Substitutions in an antibody Fv modelled against a doublecortin domain

The target was the doublecortin domain of mouse doublecortin domain-containing protein 2C: RYINVFTNGRLFIPPIKVIIPKFSLSDWNSVLAMIGEKVFPLGGVRKLFTMDGHLLDDSKNLQDNYFYVAAGLETFKSIPYW

The starting binder was an Fv with heavy (HC) and light (LC) chains: VH: QVQLQESGPGLVKPSETLSLTCTVSGFSIDILTVHWVRQAPGKGLEWLGVINTEGITQYNTPFTSRLTISVDTSKNQFSLKLSSVTAADTAVYYCARSFDRQLLHWGQGTLVTVSS VL: EIVLTQSPDFQSVTPKEKVTITCRASQSVDDFLHWYQQKPDQSPKLLIKHASTLESGIPSRFSGSGSGTDFTLTINSLEAEDAATYYCQQGLDQILTFGQGTKLEIK

Backbone model:
């Protein structure tokens, strides 16, 4: 029920833990908005990627304690987030 | 119902530091995202920056050297400090709570005049 | 920086008329454009979010449209209480920006 979220293209911001209800009244855009309230840029999250750059479109694909990359509308930046 | 209120000195001398506090009341909020926006008399709205309760900030580019936004979560207080002020910094200063970069709840605003 | 340019800067209008205000962005903001109303001596109030969605409690005479770079706020059948300054704001970029404002007065 936790995910760890990096900010796309930013190496020196540690990942932020975000609690996501796996099944709730929320839709995917609501999930992205909740993530955006915690990560940089604040409130501007429009996409969520795997560490490999795969775009997610459903909260069912989120895995507990896994790492993801949040972005606005820009493309995924493949960098060593560690 | 979330309420925001700005407070601080209404008069600041040139070259000094403008210091304001935004107090948030209402429901206990696990996370807040608070923006500072100002409006010079008779002018439009100017975004200064944003902070959340984790202390993550973003500042508008012209202010990066003079502006500090901070939070004291034990008091539900957000603070703004603007150093080296001039008459150009005379404005009404607002704090506003956001969701998804929409400014939902605004404080009443407080006028700060920069004058000798 | 995304610049928002509103038109007109000022408009004097008769009650019950239809009013149209435009906002043009220097680059696409998709639908992350929001409208605010500021009455004299008051704080701004959110009217419309995501280009076209009315905020709760906002009268249905207000509507918004547009996507990308060109956006419109419409007031059908203007009422005297609508005399205010209206601002568009983009929320796509890391740096939030506002339009310069459009002041509506009642004739």
């Amino acid at each position: 029920r936790y995910i760890n979220v990096f900010t796309n293209g930013r190496l020196f911001i540690p990942p932020i833990k975000v609690i996501i209800p796996k099944f709730s009244l929320s839709d995917w855009n609501s999930v992205l908005a909740m993530i955006g309230e915690k990560v940089f840029p604040l409130g501007g999250v429009r996409k969520l990627f795997t560490m490999d750059g795969h775009l997610l479109d459903d909260s069912k694909n989120l895995q507990d304690n896994y790492f993801y990359v949040a972005a606005g509308l820009e493309t995924f930046k493949s960098i060593p987030y560690w | 119902q979330v309420q925001l209120q700005e407070s601080g000195p209404g008069l600041v001398k040139p070259s000094e530091t403008l210091s304001l506090t935004c107090t948030v009341s209402g429901f206990s909020i696990d996370i807040l995202t608070v923006h500072w926006v100002r409006q010079a008399p008779g002018k439009g709205l100017e975004w200064l920056g944003v902070i959340n309760t984790e202390g993550i900030t973003q500042y508008n580019t012209p202010f990066t050297s003079r502006l500090t936004i901070s939070v004291d979560t034990s008091k539900n207080q957000f603070s703004l400090k603007l150093s080296s002020v001039t008459a150009a910094d005379t404005a009404v200063y607002y704090c506003a709570r956001s969701f998804d970069r929409q400014l939902l709840h605004w404080g009443q605003g407080t006028l700060v005049t920069v004058s000798s | 920086e995304i610049v928002l340019t509103q038109s007109p800067d000022f408009q004097s209008v008769t009650p019950k008329e239809k009013v149209t205000i435009t906002c043009r962005a220097s680059q696409s903001v998709d639908d992350f454009l929001h409208w605010y109303q500021q009455k004299p001596d008051q704080s701004p109030k959110l009217l419309i979010k995501h280009a076209s969605t009315l905020e709760s409690g906002i009268p249905s005479r207000f509507s918004g449209s547009g996507s990308g770079t060109d956006f419109t706020l419409t007031i059908n059948s203007l009422e005297a209480e609508d005399a205010a300054t209206y601002y568009c704001q983009q929320g796509l970029d890391q740096i939030l920006t506002f339009g310069q404002g459009t002041k509506l007065e009642i004739k």

The site centred on a target loop from Phe40 to Val45, along with Asn29, Ala33 and Glu37 in a helix, Arg46 in a strand and Leu73 in another loop. Numbering is sequential along each chain, and residues without an HC or LC label belong to the target. All structures and effects on binding were computed from a model of the interface, and none was measured.

Trial 1. The starting design, the first parent sequence, received LC F32Y and LC Q94T. LC Phe32 had rested against Arg46, and LC Gln94 against Pro41. The predicted consequence was improved binding, and both substitutions were kept. The pose shifted: LC Tyr32 stayed on Arg46, LC Thr94 only grazed Leu42, and HC Asn52 and HC Arg101 gained hydrogen bonds to the backbone of Pro41 and Gly43, respectively. These bonds may explain the gain, though neither substitution could be credited alone.

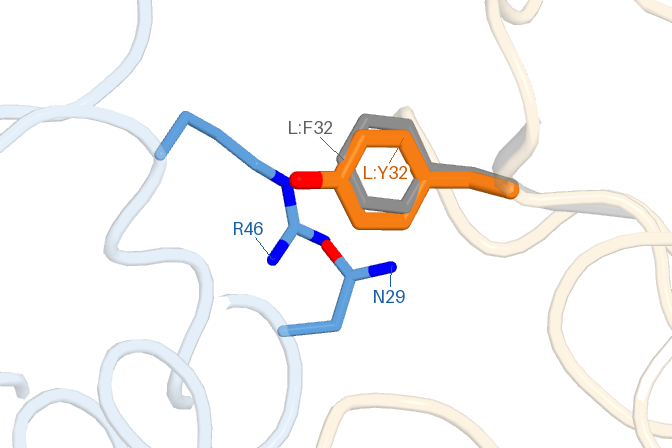
LC F32Y near Asn29 and Arg46, with the old binder laid onto the new pose, the old side chain gray, the new one orange and target residues blue. These views use one predicted model apiece and draw its polar contacts as dashes; the text goes by what most predictions agree on, which may be fewer bonds.

Trial 2. HC E54N was paired with HC R101N. HC Glu54 had no steady contact, while HC Arg101 hydrogen-bonded to the backbone of Leu42 and Gly43, close to the like charge of Arg46. In a word, the prediction was worse. HC Asn101 kept only the Gly43 bond, and HC Asn52 lost its bond to Pro41. A looser hold on the loop probably outweighed any relief of repulsion.

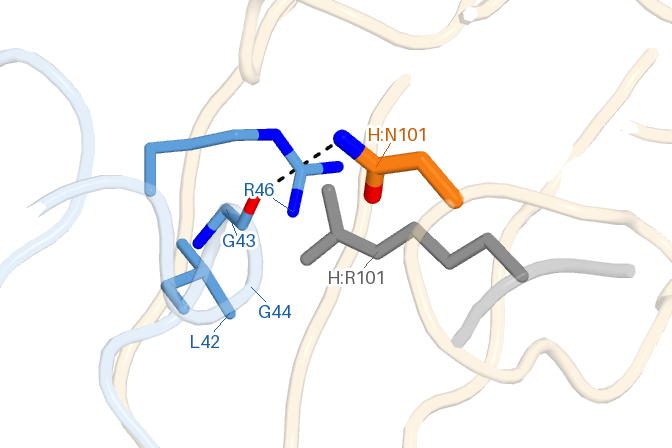
HC R101N beside Leu42, Gly43, Gly44 and Arg46.

Trial 3. HC F99Y and LC L92Y introduced two tyrosines. HC Phe99 had lain against Ala33, Met34 and Glu37, and LC Leu92 against Leu73. Given these substitutions, the antibody was expected to bind worse. The complex could not be modelled reliably, so no contacts were available to explain the loss.

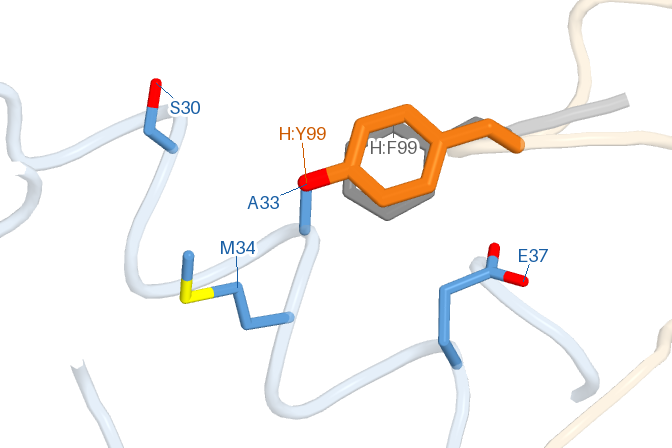
HC F99Y beside Ser30, Ala33, Met34 and Glu37.

Trial 4. HC R101W replaced the arginine bonded to Leu42 and Gly43, and LC T94Q replaced the threonine grazing Leu42. What the pair did was boost predicted binding, and the variant became the parent sequence. HC Trp101 bonded to the Leu42 backbone, and LC Gln94 to that of Gly43 and Gly44. LC His50 gained a bond to Asn29, as did the LC Leu92 backbone to Arg46. Plausibly, tryptophan removed a repulsive charge while retaining a hydrogen-bond donor, and glutamine reached backbone that threonine could not.

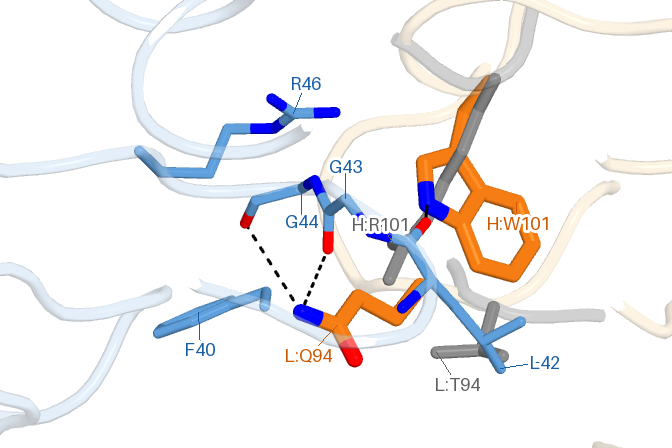
HC R101W and LC T94Q with Phe40, Leu42, Gly43, Gly44 and Arg46.

Trial 5. HC I56Y and LC L92W enlarged two aliphatic residues. HC Ile56 had touched Pro41 and Leu42, and LC Leu92 had touched Arg46 and Leu73. In the model, the variant looked neither better nor worse than the parent sequence, which was retained. Both aromatic residues preserved the old contacts, suggesting that these positions had room for bulk but little need of it.

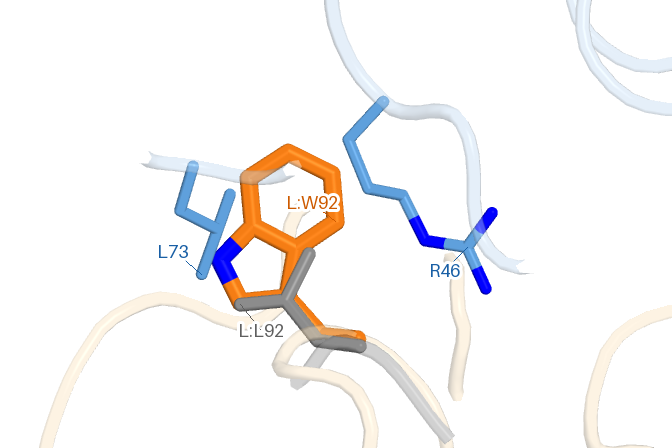
LC L92W beside Arg46 and Leu73.

Trial 6. HC N52S, HC I56D and LC Y32F came together. HC Asn52 had bonded to the Pro41 backbone, HC Ile56 had covered Pro41 and Leu42, and LC Tyr32 had lain on Arg46. The computed consequence was much weaker binding. HC Ser52 scarcely reached the loop, HC Asp56 set a charge against nonpolar side chains, and LC Phe32 stayed on Arg46. The light chain also lost hydrogen bonds to Asn29 and Arg46. Both the missing bonds and the mismatched charge may have contributed.

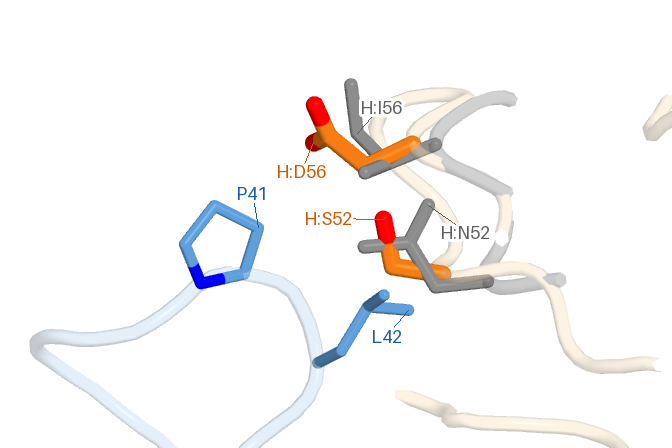
HC I56D and HC N52S beside Pro41 and Leu42.

Trial 7. HC I31V, HC V34I and HC E54D made conservative changes in the first two heavy-chain binding loops, at residues with no steady target contact. The prediction, in a word, was better, and all three entered the parent sequence. The new residues made no steady contact either, so the contacts did not explain the gain. An effect on loop shape was one possibility.

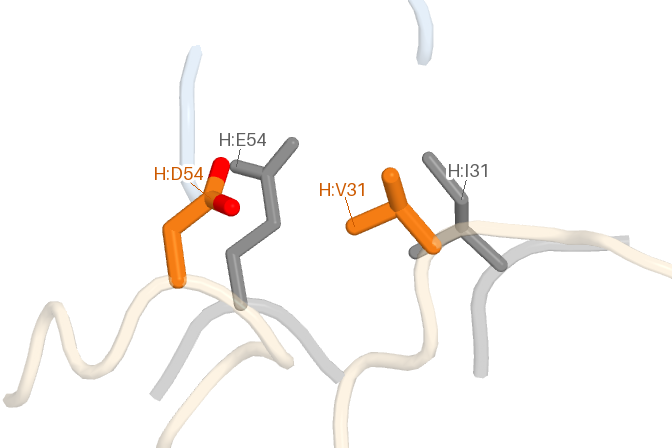
HC I31V and HC E54D, with no target residue close enough to be drawn.

Trial 8. HC T53S and HC D54N, at positions without steady contact, accompanied LC Q94T. LC Gln94 had touched Phe40 and bonded to the Gly44 backbone. With these substitutions, the antibody was expected to bind far worse. LC Thr94 merely brushed Leu42 and Gly43, the pose shifted, and HC Asn52 lost its hold on Pro41 and Leu42. Since the same threonine had been part of an improvement in trial 1, any cost it carried probably depended on the surrounding sequence.

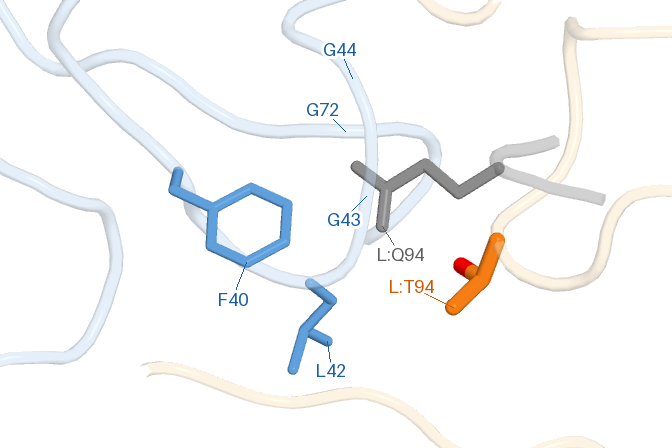
LC Q94T with Phe40, Leu42, Gly43, Gly44 and Gly72.

Trial 9. HC Q58Y changed a residue in slight contact with Leu42, and HC F99N changed the ring lying on Ala33 and Glu37. Their effect was to reduce predicted binding sharply. No dependable pose emerged. A small polar amide might have covered the helix poorly, but its effect could not be separated from that of HC Tyr58.

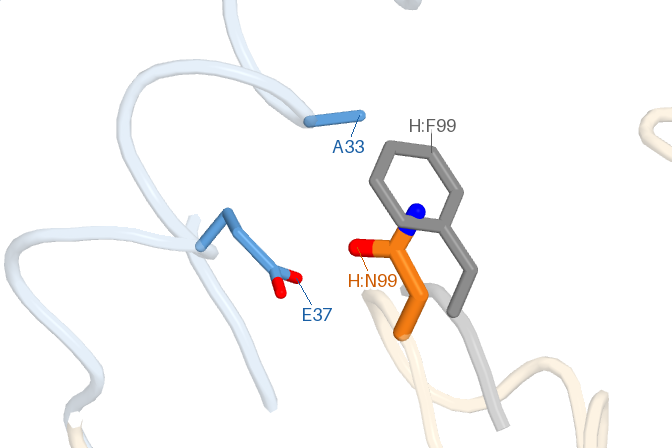
HC F99N beside Ala33 and Glu37.

Trial 10. HC S98G, HC Q102R and LC I95P altered the third binding loop of each chain. HC Ser98 had just reached Glu37, and the others had no steady contact. The modelled variant looked like a far worse binder than the parent sequence. None of the new residues engaged the target, but the pose moved and HC Phe99 left Ala33 and Glu37. Glycine loosens a backbone and proline restricts it, so the loops may have changed shape.

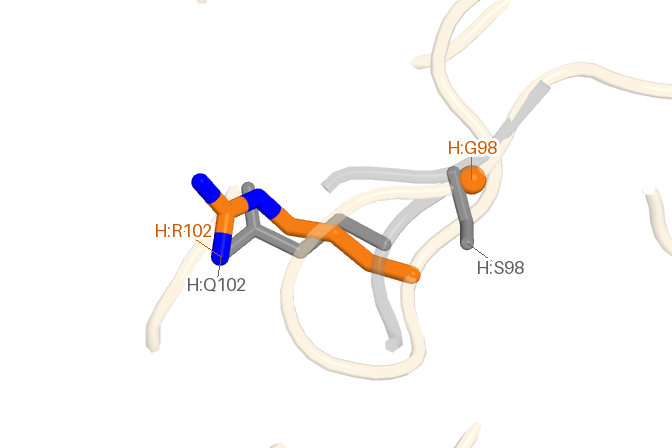
HC S98G and HC Q102R, with the old binder laid onto the new pose and no target residue near enough to draw.

Trial 11. HC N52V, LC D31Q and LC G91D replaced three hydrogen-bonding residues. HC Asn52 had bonded to Pro41, LC Asp31 to Asn29, and the LC Gly91 backbone to Arg46. The predicted consequence was a large loss of binding. The pose was too uncertain to interpret, although valine could not have supplied a side-chain hydrogen bond, and aspartate may have crowded the space beside Arg46.

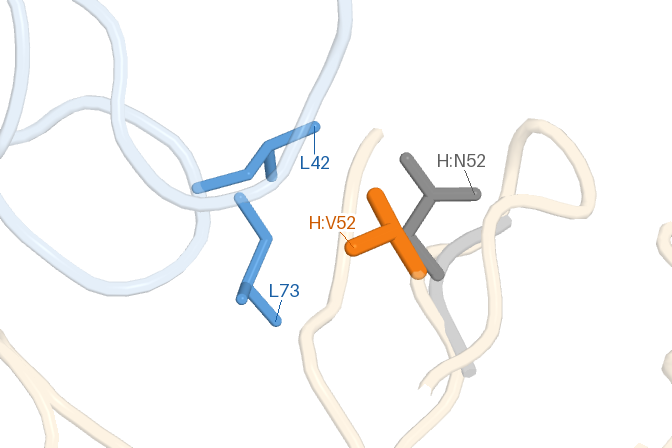
HC N52V with Leu42 and Leu73, the old binder laid onto the new pose.

Trial 12. HC W101N was combined with LC I95P. HC Trp101 had bonded to the backbone of Leu42 and Gly43, whereas LC Ile95 had no steady partner. In short, the prediction was far worse. HC Asn101 only skimmed Leu42, Gly44 and Arg46, and HC Asp100 lost its backbone bond to Glu37. Asparagine was probably too short to stand in for tryptophan, and the proline may have added to the cost.

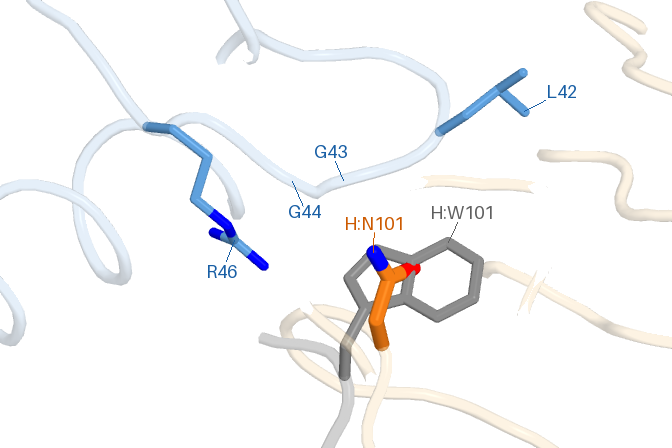
HC W101N beside Leu42, Gly43, Gly44 and Arg46.

Trial 13. HC I34V, HC W101N and LC Q94L were made together. HC Ile34 had no steady contact, but HC Trp101 and LC Gln94 between them bonded to the backbone from Leu42 to Gly44. So altered, the antibody was expected to bind far worse. It could not be placed on the target with confidence, perhaps because two anchors to the same loop had been removed at once.

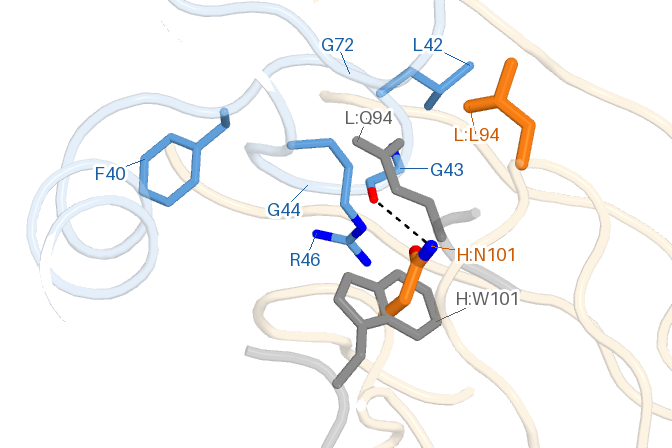
HC W101N and LC Q94L with Phe40, Leu42, Gly43, Gly44, Arg46 and Gly72.

Trial 14. LC D31R and LC D93G removed two negative charges. LC Asp31 had bonded to Asn29, and LC Asp93 had lightly touched Leu73. The pair left predicted binding about as it was and was not carried forward. LC Arg31 hardly met Asn29, LC Gly93 had no steady contact, and LC Gln94 lost its Gly44 bond. New bonds from LC Tyr32 to Asn29 and from HC Asp100 to Gly44 may have compensated.

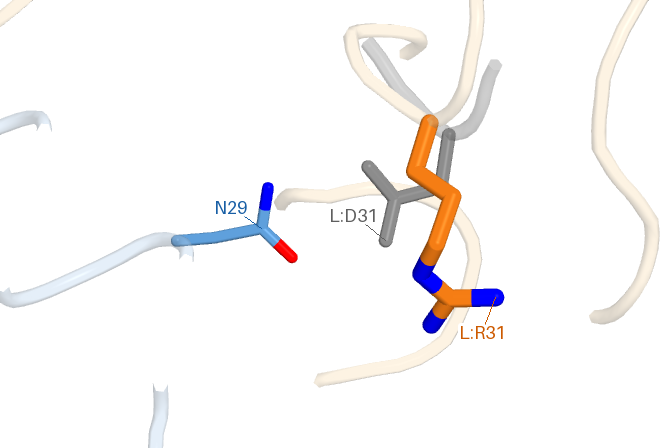
LC D31R beside Asn29.

Trial 15. HC W101N replaced the tryptophan bonded to Leu42 and Gly43, and LC D31N the aspartate bonded to Asn29. In the model, this variant looked like a worse binder than the parent sequence. LC Asn31 preserved the Asn29 bond, but HC Asn101 made only glancing contact with Leu42 and Arg46. The heavy-chain substitution was thus the likelier cause, though it was never tested alone.

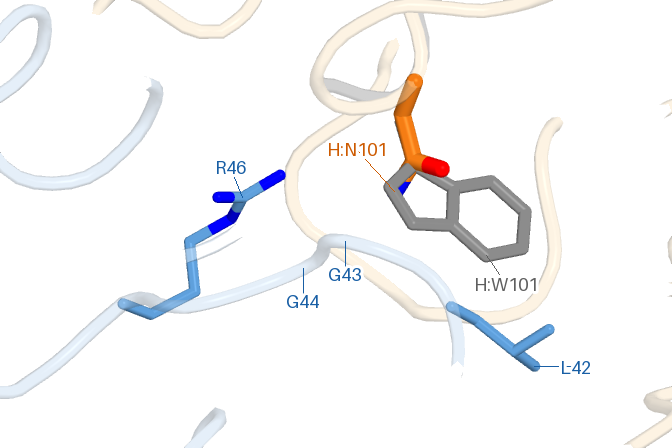
HC W101N with Leu42, Gly43, Gly44 and Arg46.

Trial 16. HC N52I, HC F99W and LC D31L introduced hydrophobic side chains. HC Asn52 had engaged Pro41 and Leu42, HC Phe99 had covered Ala33 and Glu37, and LC Asp31 had bonded to Asn29. The computed consequence was weaker binding. In a shifted pose, HC Ile52 kept only Leu42, HC Trp99 kept only Glu37, and LC Leu31 grazed Asn29. The extra nonpolar surface apparently did not repay the lost hydrogen bonds.

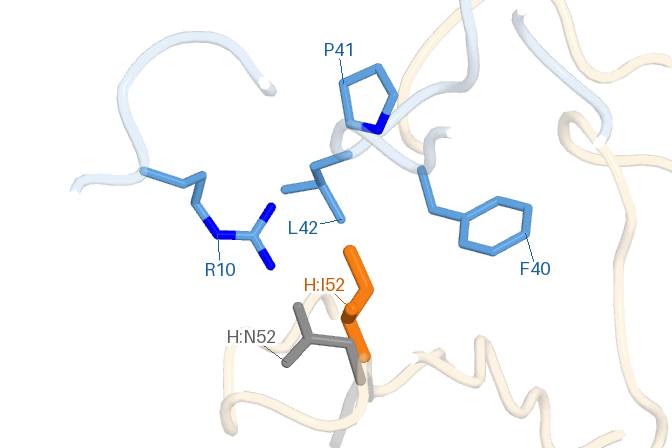
HC N52I with Arg10, Phe40, Pro41 and Leu42, the old binder laid onto the new pose.

Trial 17. HC Q58D, LC D31F and LC Q94S were combined. HC Gln58 had brushed Leu42, LC Asp31 had bonded to Asn29, and LC Gln94 had engaged Phe40 and Gly44. Put briefly, the prediction was far worse. Without a reliable pose the cause remained open, though serine may have been too short to reach the loop.

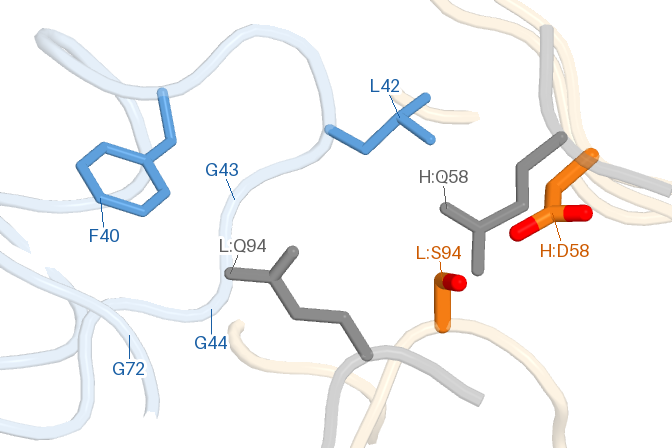
LC Q94S and HC Q58D with Phe40, Leu42, Gly43, Gly44 and Gly72.

The best design was the one from trial 7: VH: QVQLQESGPGLVKPSETLSLTCTVSGFSIDVLTIHWVRQAPGKGLEWLGVINTDGITQYNTPFTSRLTISVDTSKNQFSLKLSSVTAADTAVYYCARSFDWQLLHWGQGTLVTVSS VL: EIVLTQSPDFQSVTPKEKVTITCRASQSVDDYLHWYQQKPDQSPKLLIKHASTLESGIPSRFSGSGSGTDFTLTINSLEAEDAATYYCQQGLDQILTFGQGTKLEIK

It differed from the start by HC I31V, HC V34I, HC E54D, HC R101W and LC F32Y. Its predicted binding was far better, with moderate confidence in the modelled interface.

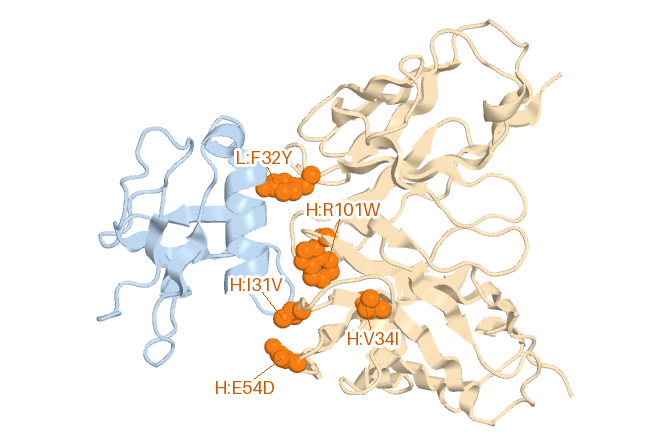
The final complex, with the target pale blue, the binder pale orange and side chains that differ from the start as orange spheres.

The predictions favored hydrogen bonds to the target backbone from Pro41 to Gly44, supplied by an amide at HC 52, a large uncharged donor at HC 101 and, in the later designs, glutamine at LC 94. Nonpolar HC Val50 and HC Ile56 covered Leu42, while the HC Phe99 ring lay on the helix. Arg46 was met by a salt bridge from HC Asp100, an aromatic ring at LC 32, and backbone bonds from LC Gly91 and LC Leu92.

Larger aromatics were tolerated at HC 56 and LC 92, and the bond from LC Asp31 to Asn29 appeared replaceable. The predictions disfavored variants that replaced HC Asn52 or HC Phe99, or that put asparagine at HC 101, aspartate at HC 56 or proline at LC 95. Because every trial combined substitutions, these preferences for individual positions remained inferences.